# Side-chain preferences at a minibinder–oxidoreductase interface

The surface that the binder covers consists mostly of loops, with contributions from a few helical segments, and it intersperses charged residues with aromatic and aliphatic patches. It belongs to an NADP-dependent oxidoreductase domain-containing protein. The minibinder has 87 residues in four helices and initially meets this target mainly through helices 2 and 3.

Target sequence: MRGMTKPSRPPKPRPVTYRPADDRYDRMVYRRCGKSGVKLPAISLGLWHNFGGDTPHELKRDLCRTAFDHGITHFDLANNYGPPPGSAETAFGEILKTDFAGYRDELMISSKAGYDMWPGPYGEWGSRKYLVASCDQSLKRMGLDYVDIFYSHRFDPDTPLEETMGALDYIVRSGRALYAGISSYNSQRTKEAVAILKELGTPCLIHQPSYNMLNRWVEHDGLLDTLDDLGIGSIAFTPLAQGILTKKYLGGIPEGSRATQGKSLLDGMINERSLASVRALNDMAEARGQTLAQMALAWVLRGGRVTTALIGASKVSQIEDCAGAVANLEFTDDELAEIDRIASEEDINLWAKSSETD

Starting binder sequence: SEQEERDRRLFRSQRRKLKKVVDDMRFGRGMDRSRVGFELSKLNEEAIEANNLENVMFFAILLELLPHLDFSEFQKMLEILFEEFFG

Modelled complex:
Amino acid sequence: MRGMTKPSRPPKPRPVTYRPADDRYDRMVYRRCGKSGVKLPAISLGLWHNFGGDTPHELKRDLCRTAFDHGITHFDLANNYGPPPGSAETAFGEILKTDFAGYRDELMISSKAGYDMWPGPYGEWGSRKYLVASCDQSLKRMGLDYVDIFYSHRFDPDTPLEETMGALDYIVRSGRALYAGISSYNSQRTKEAVAILKELGTPCLIHQPSYNMLNRWVEHDGLLDTLDDLGIGSIAFTPLAQGILTKKYLGGIPEGSRATQGKSLLDGMINERSLASVRALNDMAEARGQTLAQMALAWVLRGGRVTTALIGASKVSQIEDCAGAVANLEFTDDELAEIDRIASEEDINLWAKSSETD
Amino acid sequence: SEQEERDRRLFRSQRRKLKKVVDDMRFGRGMDRSRVGFELSKLNEEAIEANNLENVMFFAILLELLPHLDFSEFQKMLEILFEEFFG
Repeated sequence: MRGMTKPSRPPKPRPVTYRPADDRYDRMVYRRCGKSGVKLPAISLGLWHNFGGDTPHELKRDLCRTAFDHGITHFDLANNYGPPPGSAETAFGEILKTDFAGYRDELMISSKAGYDMWPGPYGEWGSRKYLVASCDQSLKRMGLDYVDIFYSHRFDPDTPLEETMGALDYIVRSGRALYAGISSYNSQRTKEAVAILKELGTPCLIHQPSYNMLNRWVEHDGLLDTLDDLGIGSIAFTPLAQGILTKKYLGGIPEGSRATQGKSLLDGMINERSLASVRALNDMAEARGQTLAQMALAWVLRGGRVTTALIGASKVSQIEDCAGAVANLEFTDDELAEIDRIASEEDINLWAKSSETD
Repeated sequence: SEQEERDRRLFRSQRRKLKKVVDDMRFGRGMDRSRVGFELSKLNEEAIEANNLENVMFFAILLELLPHLDFSEFQKMLEILFEEFFG
């Protein structure tokens, strides 16, 4: 005889209630973002490609929990993060509603609009229409009344900058975001954007550039000096800490490999000199009591110029390793000079530029 | 050697996978910027696990460039780099 009511399946075990580690604030370093009243953790988590709909939700939960347990309070998103676009924000919204329920005020949450997000002429770039519509969609996906920081994700050469900055101003003044940010603007465009926002009375808190010891374009551009002069913080995307600068490659390259033959378009970057440079950097990291990845993050954070380093992660251990970088953020002048020598002598950079020997 | 055999297997596997990404971009088969980033991330993770620094550097370079280029320009560049590296 079937049961009188639809017998429920045995109830799934109640979800384990996540409780953040009591000591989550004990080890992380919190750095003032420019001249603002905001402090950011020295390490921030980006929810880029590993937080979309194709990644198991339980892994995304574990990554976010681990980050917060290590004092990483800053979670950086964008409208198109996934795949599919939007799914990283949707997944984070579920985590906010469940694991992070009751902790909203301990979190700095950011999002962005600027890249291709929906079809038609209004789904990318820097128009007021795109930025405001995308901000509303992001808030809805995450179940938030506001984000802490909203970014123009890239400079739009075809929209008047006054329109783009006016949209950021409206987003802040309307209560959709607490602060404005810009990403991947060069030094000159940063000065122009910040001047417009200052005239409007809206604070530009932070700039998000790509930066690491092997890609120092922002130093040549003068961007870091401009940010210091303007009193604006920075969050550096550091992909090399996630890949190339790993201990695994220190055993050398087999004879006859493509790297030793130097025949590819990339041979200026993938050769025995480049690998010797990585080994030398790893020796320095070991002398400092760090992994190479930790030293790469510490270098980005050195001297207080960069506010926070942005990491991605596909494994809990990557978050734990990167958070450990804060145990030693100081460099001697000799260490910095050696890193500079290795980087200037070796044409390892993300843009595949090689030194001319002519 | 055992490493050289692993490298040849990885090369063939990743060439096949990246070729599909390139073809799907070219023919408009659901390969937008977000999906490309995910696929490149997976390829990079495979190269890391296989201890193949050449492939790690290749995919790391692509992942660094992806958010900074117009998507059609990235597509053209990726087609060229695919042929140079895997062709």

All structures and binding changes described here are computational predictions, not experimental observations. Each step modifies the best design so far, and substitutions are carried forward only where stated.

## The faces of helices 2 and 3

If the helix 3 substitution V56I is made, predicted binding is essentially unchanged. The binder's Val56 rests against target Gly243 and Ile244, whereas the slightly larger isoleucine finds no stable partner. Meanwhile, binder helix 4 gains contacts with target Ser264, Leu265 and Met269, which may offset the loss. The substitution is not retained.

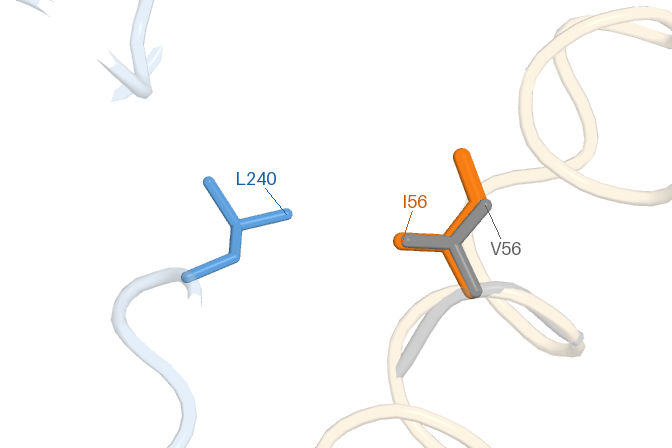
V56I near target Leu240, with the earlier binder overlaid on the new pose, the old side chain in gray, the new one in orange and the target residue in blue. The close-ups each come from a single predicted structure, whose polar contacts are dashed; the description keeps to bonds found in a majority of the models.

Following R33Y in helix 2, the target is expected to be bound less well than by the best design so far. The binder's Arg33 lies against target Tyr115 and Asp116 and forms a salt bridge with the latter. Tyrosine gives up these interactions and touches target Asn80 instead. It also removes a positive charge from the vicinity of target Arg154, but that relief apparently does not repay the lost bridge and packing. Arg33 stays.

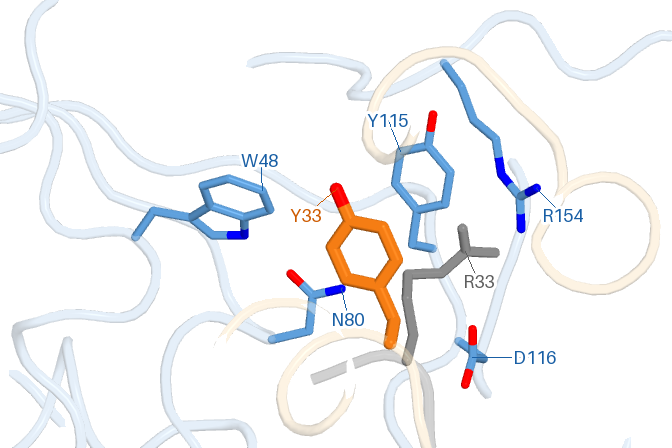
R33Y with target Trp48, Asn80, Tyr115, Asp116 and Arg154.

The modelled effect of H68E, in helix 3, is to leave target engagement about the same. The binder's histidine ring lies against target Trp351, while the glutamate only grazes target Ser354. Elsewhere, binder Glu45 gains a hydrogen bond to target Gln318. The ring thus seems dispensable, but its replacement offers no advantage and is not adopted.

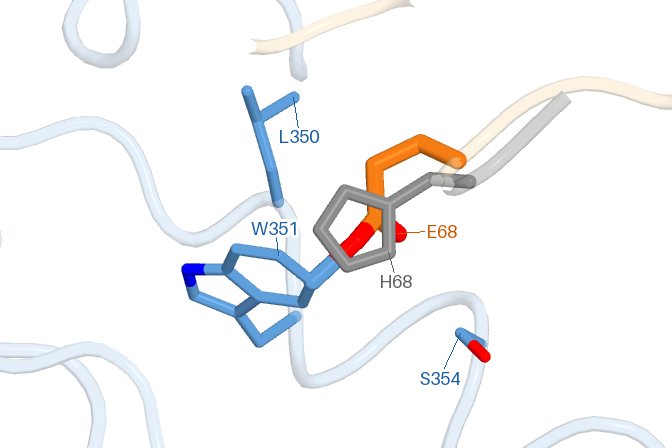
H68E with target Leu350, Trp351 and Ser354, the earlier binder overlaid on the new pose.

Relative to the best design so far, E64Y in helix 3 makes the predicted interaction weaker. The binder's Glu64 forms a hydrogen bond with target Ser210. A bulky aromatic ring may fit poorly where that carboxylate sits, but the variant cannot be placed reliably, so its contacts cannot confirm this. The substitution is dropped.

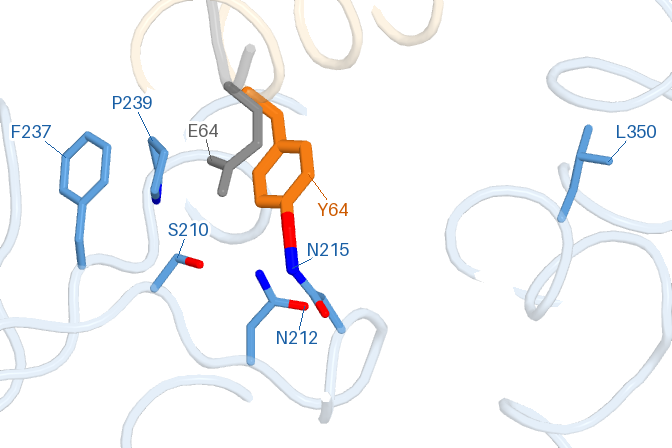
E64Y with target Ser210, Asn212, Asn215, Phe237, Pro239 and Leu350.

## Helix 1 and the far end of helix 2

Consider next E4L in helix 1, which tends to leave computed binding alone. Neither glutamate nor leucine makes lasting contact with the target from this position. Small rearrangements appear elsewhere, including a hydrogen bond between binder Glu54 and target Ser257, but they bring no net benefit, and Glu4 is kept.

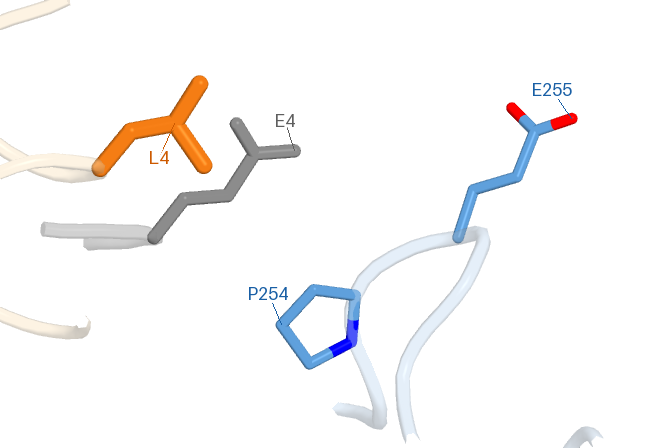
E4L with target Pro254 and Glu255.

If E49Y in helix 2 and L66E in helix 3 are made together, binding is predicted to be severely compromised. The first removes the binder's salt bridge with target Lys315. The second replaces a leucine that has no persistent target contact, and a charge there could disturb the binder's own hydrophobic packing. The variant's pose is uncertain and neither substitution is tested alone, so the loss cannot be assigned to either. Both are discarded.

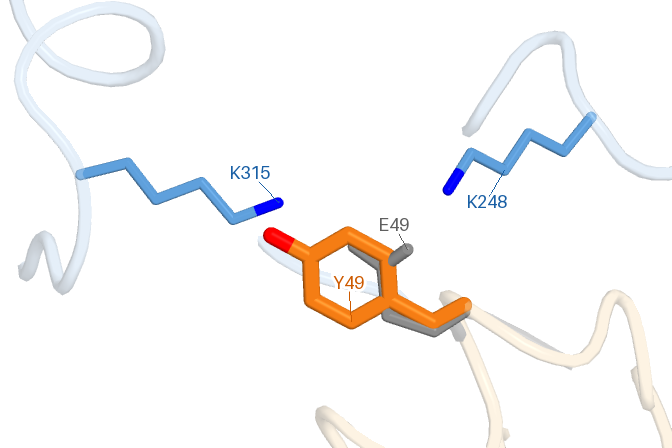
E49Y with target Lys248 and Lys315, the variant overlaid on the earlier design's pose.

## Along helix 3

Following the paired substitutions V56T and H68E, the target is expected to be bound about as well as by the best design so far, still the starting sequence. Threonine resembles valine in shape but is more polar, and it merely brushes target Ile244, where valine contacts both that residue and Gly243. The binder's Glu68 this time preserves the contact with target Trp351. Both positions appear tolerant, and neither change is carried forward.

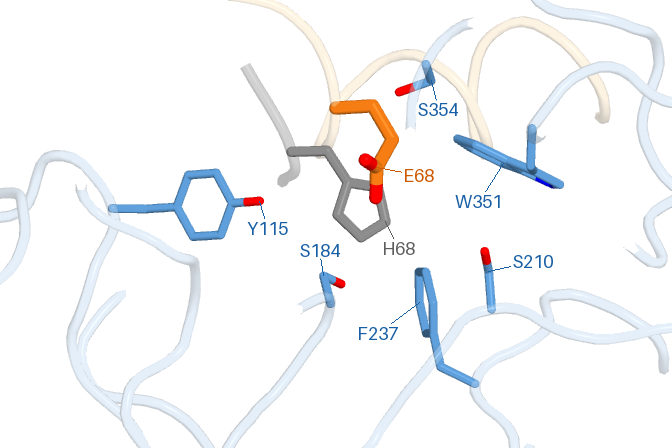
H68E with target Tyr115, Ser184, Ser210, Phe237, Trp351 and Ser354.

The computed effect of P67M on target engagement is a large improvement. The binder's Pro67 offers only a backbone hydrogen bond to target Tyr115. Methionine keeps that bond and extends to target Trp48, Phe237 and Thr238, suggesting that a long, flexible, nonpolar side chain fills a largely aromatic site beyond proline's reach. A new salt bridge between binder Asp70 and target Arg154 may also help. This variant becomes the best design so far.

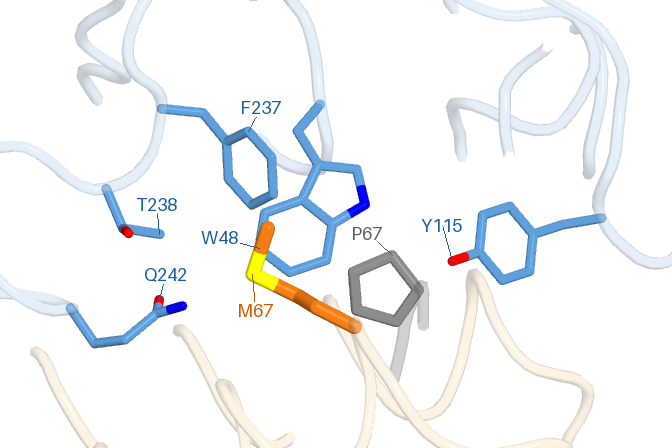
P67M with target Trp48, Tyr115, Phe237, Thr238 and Gln242.

Relative to that design, R35K in helix 2 combined with M67E weakens the predicted interaction. The binder's Lys35 reproduces arginine's salt bridge with target Asp54 and its packing against target Pro83. Binder Glu67 keeps the backbone hydrogen bond but loses methionine's side-chain contacts. A charge poorly suited to the aromatic site is therefore the likelier cause, although this step does not isolate it. Arg35 and Met67 remain.

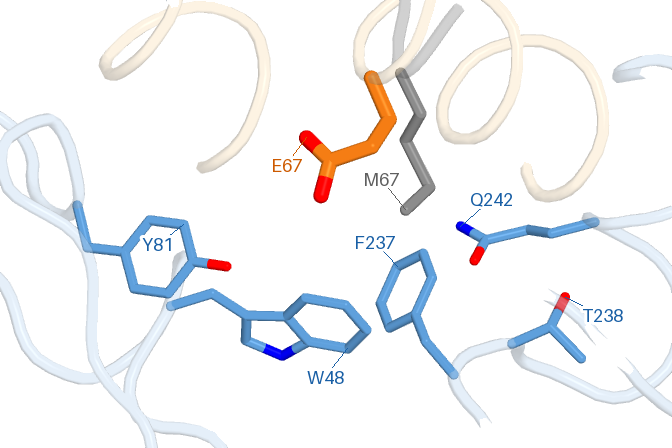
M67E with target Trp48, Tyr81, Phe237, Thr238 and Gln242.

Consider A60G in helix 3 together with E73D in helix 4, a pair that leaves modelled binding about level. The binder's Ala60 sits against target Gln242 and Ile244, whereas glycine, lacking the methyl group, only skims target Leu240. Shortening binder Glu73 removes a marginal contact with target Arg258. Other contacts also disappear, so the contacts alone do not explain the neutral outcome. The pair is not retained.

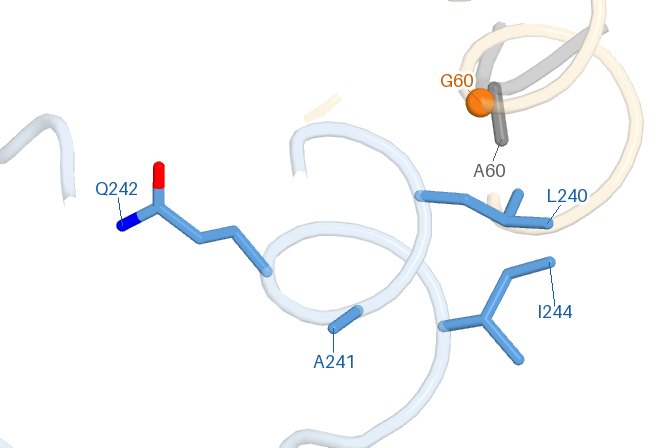
A60G with target Leu240, Ala241, Gln242 and Ile244.

## The patch around target Leu266

If I61F is introduced into helix 3, binding is predicted to improve. The binder's Ile61 touches target Met269 and Ile270, while phenylalanine lies against target Leu266 and Met269, and its broad ring plausibly covers this hydrophobic patch more fully. Binder Phe11 and Met57 also gain contacts with target Arg258 and Ser274, respectively. Phe61 joins Met67 in the best design so far.

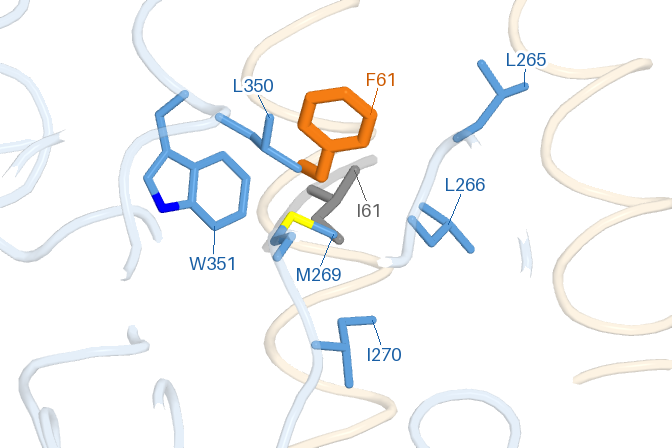
I61F with target Leu265, Leu266, Met269, Ile270, Leu350 and Trp351.

Following F86P near the end of helix 4, the target is expected to be bound more weakly. The binder's Phe86 makes only glancing contact with target Arg258, and proline has no steady partner. The whole pose shifts, however, and binder Phe11, Asn44 and Ile48 lose their respective contacts with target Arg258, Gln242 and Gly243. The harm may be indirect, since proline lacks the backbone hydrogen that a helix uses and cannot replace the ring's bulk. Phe86 is kept.

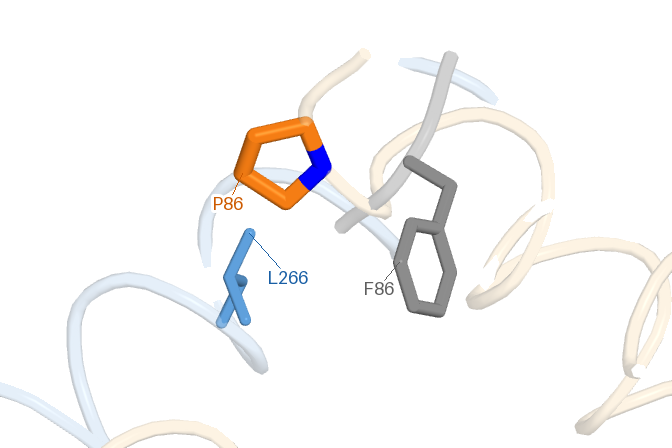
F86P near target Leu266, the earlier binder overlaid on the new pose.

## Helix 3 and the loop leading into it

The predicted effect of N51D in the loop, made together with E64D in helix 3, is stronger target engagement. The binder's Asn51 scarcely reaches target Lys247 and Tyr249. Aspartate forms a salt bridge with that lysine, settles against target Tyr249 and Leu250, and hydrogen-bonds to the Leu250 backbone.

Before this step, binder Glu64 hydrogen-bonds to target Gln242 and lies against Gln242 and Trp351. The shorter Asp64 bonds to target Ser354 instead. The new charge pair in the loop is an attractive explanation for the gain, but the contributions cannot be separated. Both substitutions are carried forward.

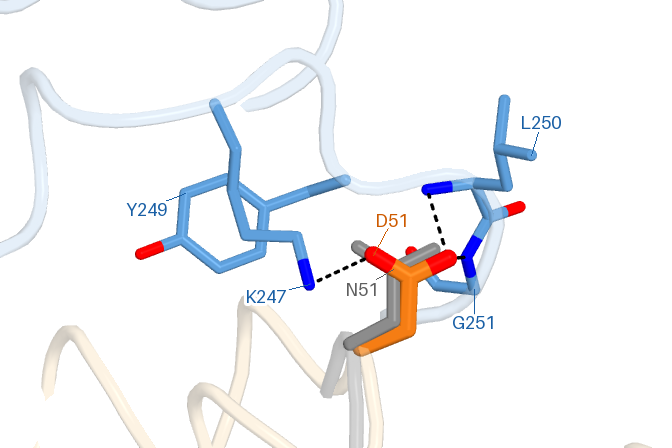
N51D with target Lys247, Tyr249, Leu250 and Gly251.

## The interface as a whole

The best design overall carries N51D, I61F, E64D and P67M. It is predicted to bind far better than the starting design, and its interface is modelled with confidence.

Final binder sequence: SEQEERDRRLFRSQRRKLKKVVDDMRFGRGMDRSRVGFELSKLNEEAIEADNLENVMFFAFLLDLLMHLDFSEFQKMLEILFEEFFG

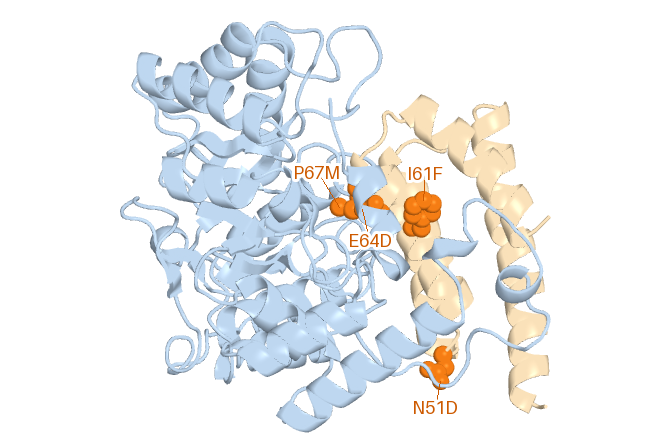
The final complex, with the target in pale blue, the binder in pale orange and the side chains that differ from the start as orange spheres.

The predictions favor a binder whose helix 3 fills the target's nonpolar sites. The clearest preference is for methionine at position 67, against target Trp48 and Phe237, followed by phenylalanine at position 61, against target Leu266 and Met269.

Around these contacts, the favored design pairs complementary charges: binder Arg33 with target Asp116, binder Arg35 with target Asp54, binder Glu49 with target Lys315, and binder Asp51 with target Lys247. Of these binder positions, only 33 is tested in isolation. Position 64 appears to suit an acidic hydrogen-bonding side chain, while positions 4, 56, 60, 68 and 73 tolerate the substitutions tried without benefiting from them.

The predictions disfavor tyrosine at binder positions 33 and 64 and proline at 86. On the less direct evidence of paired substitutions, they also argue against glutamate at 66 or 67 and against giving up the negative charge at 49.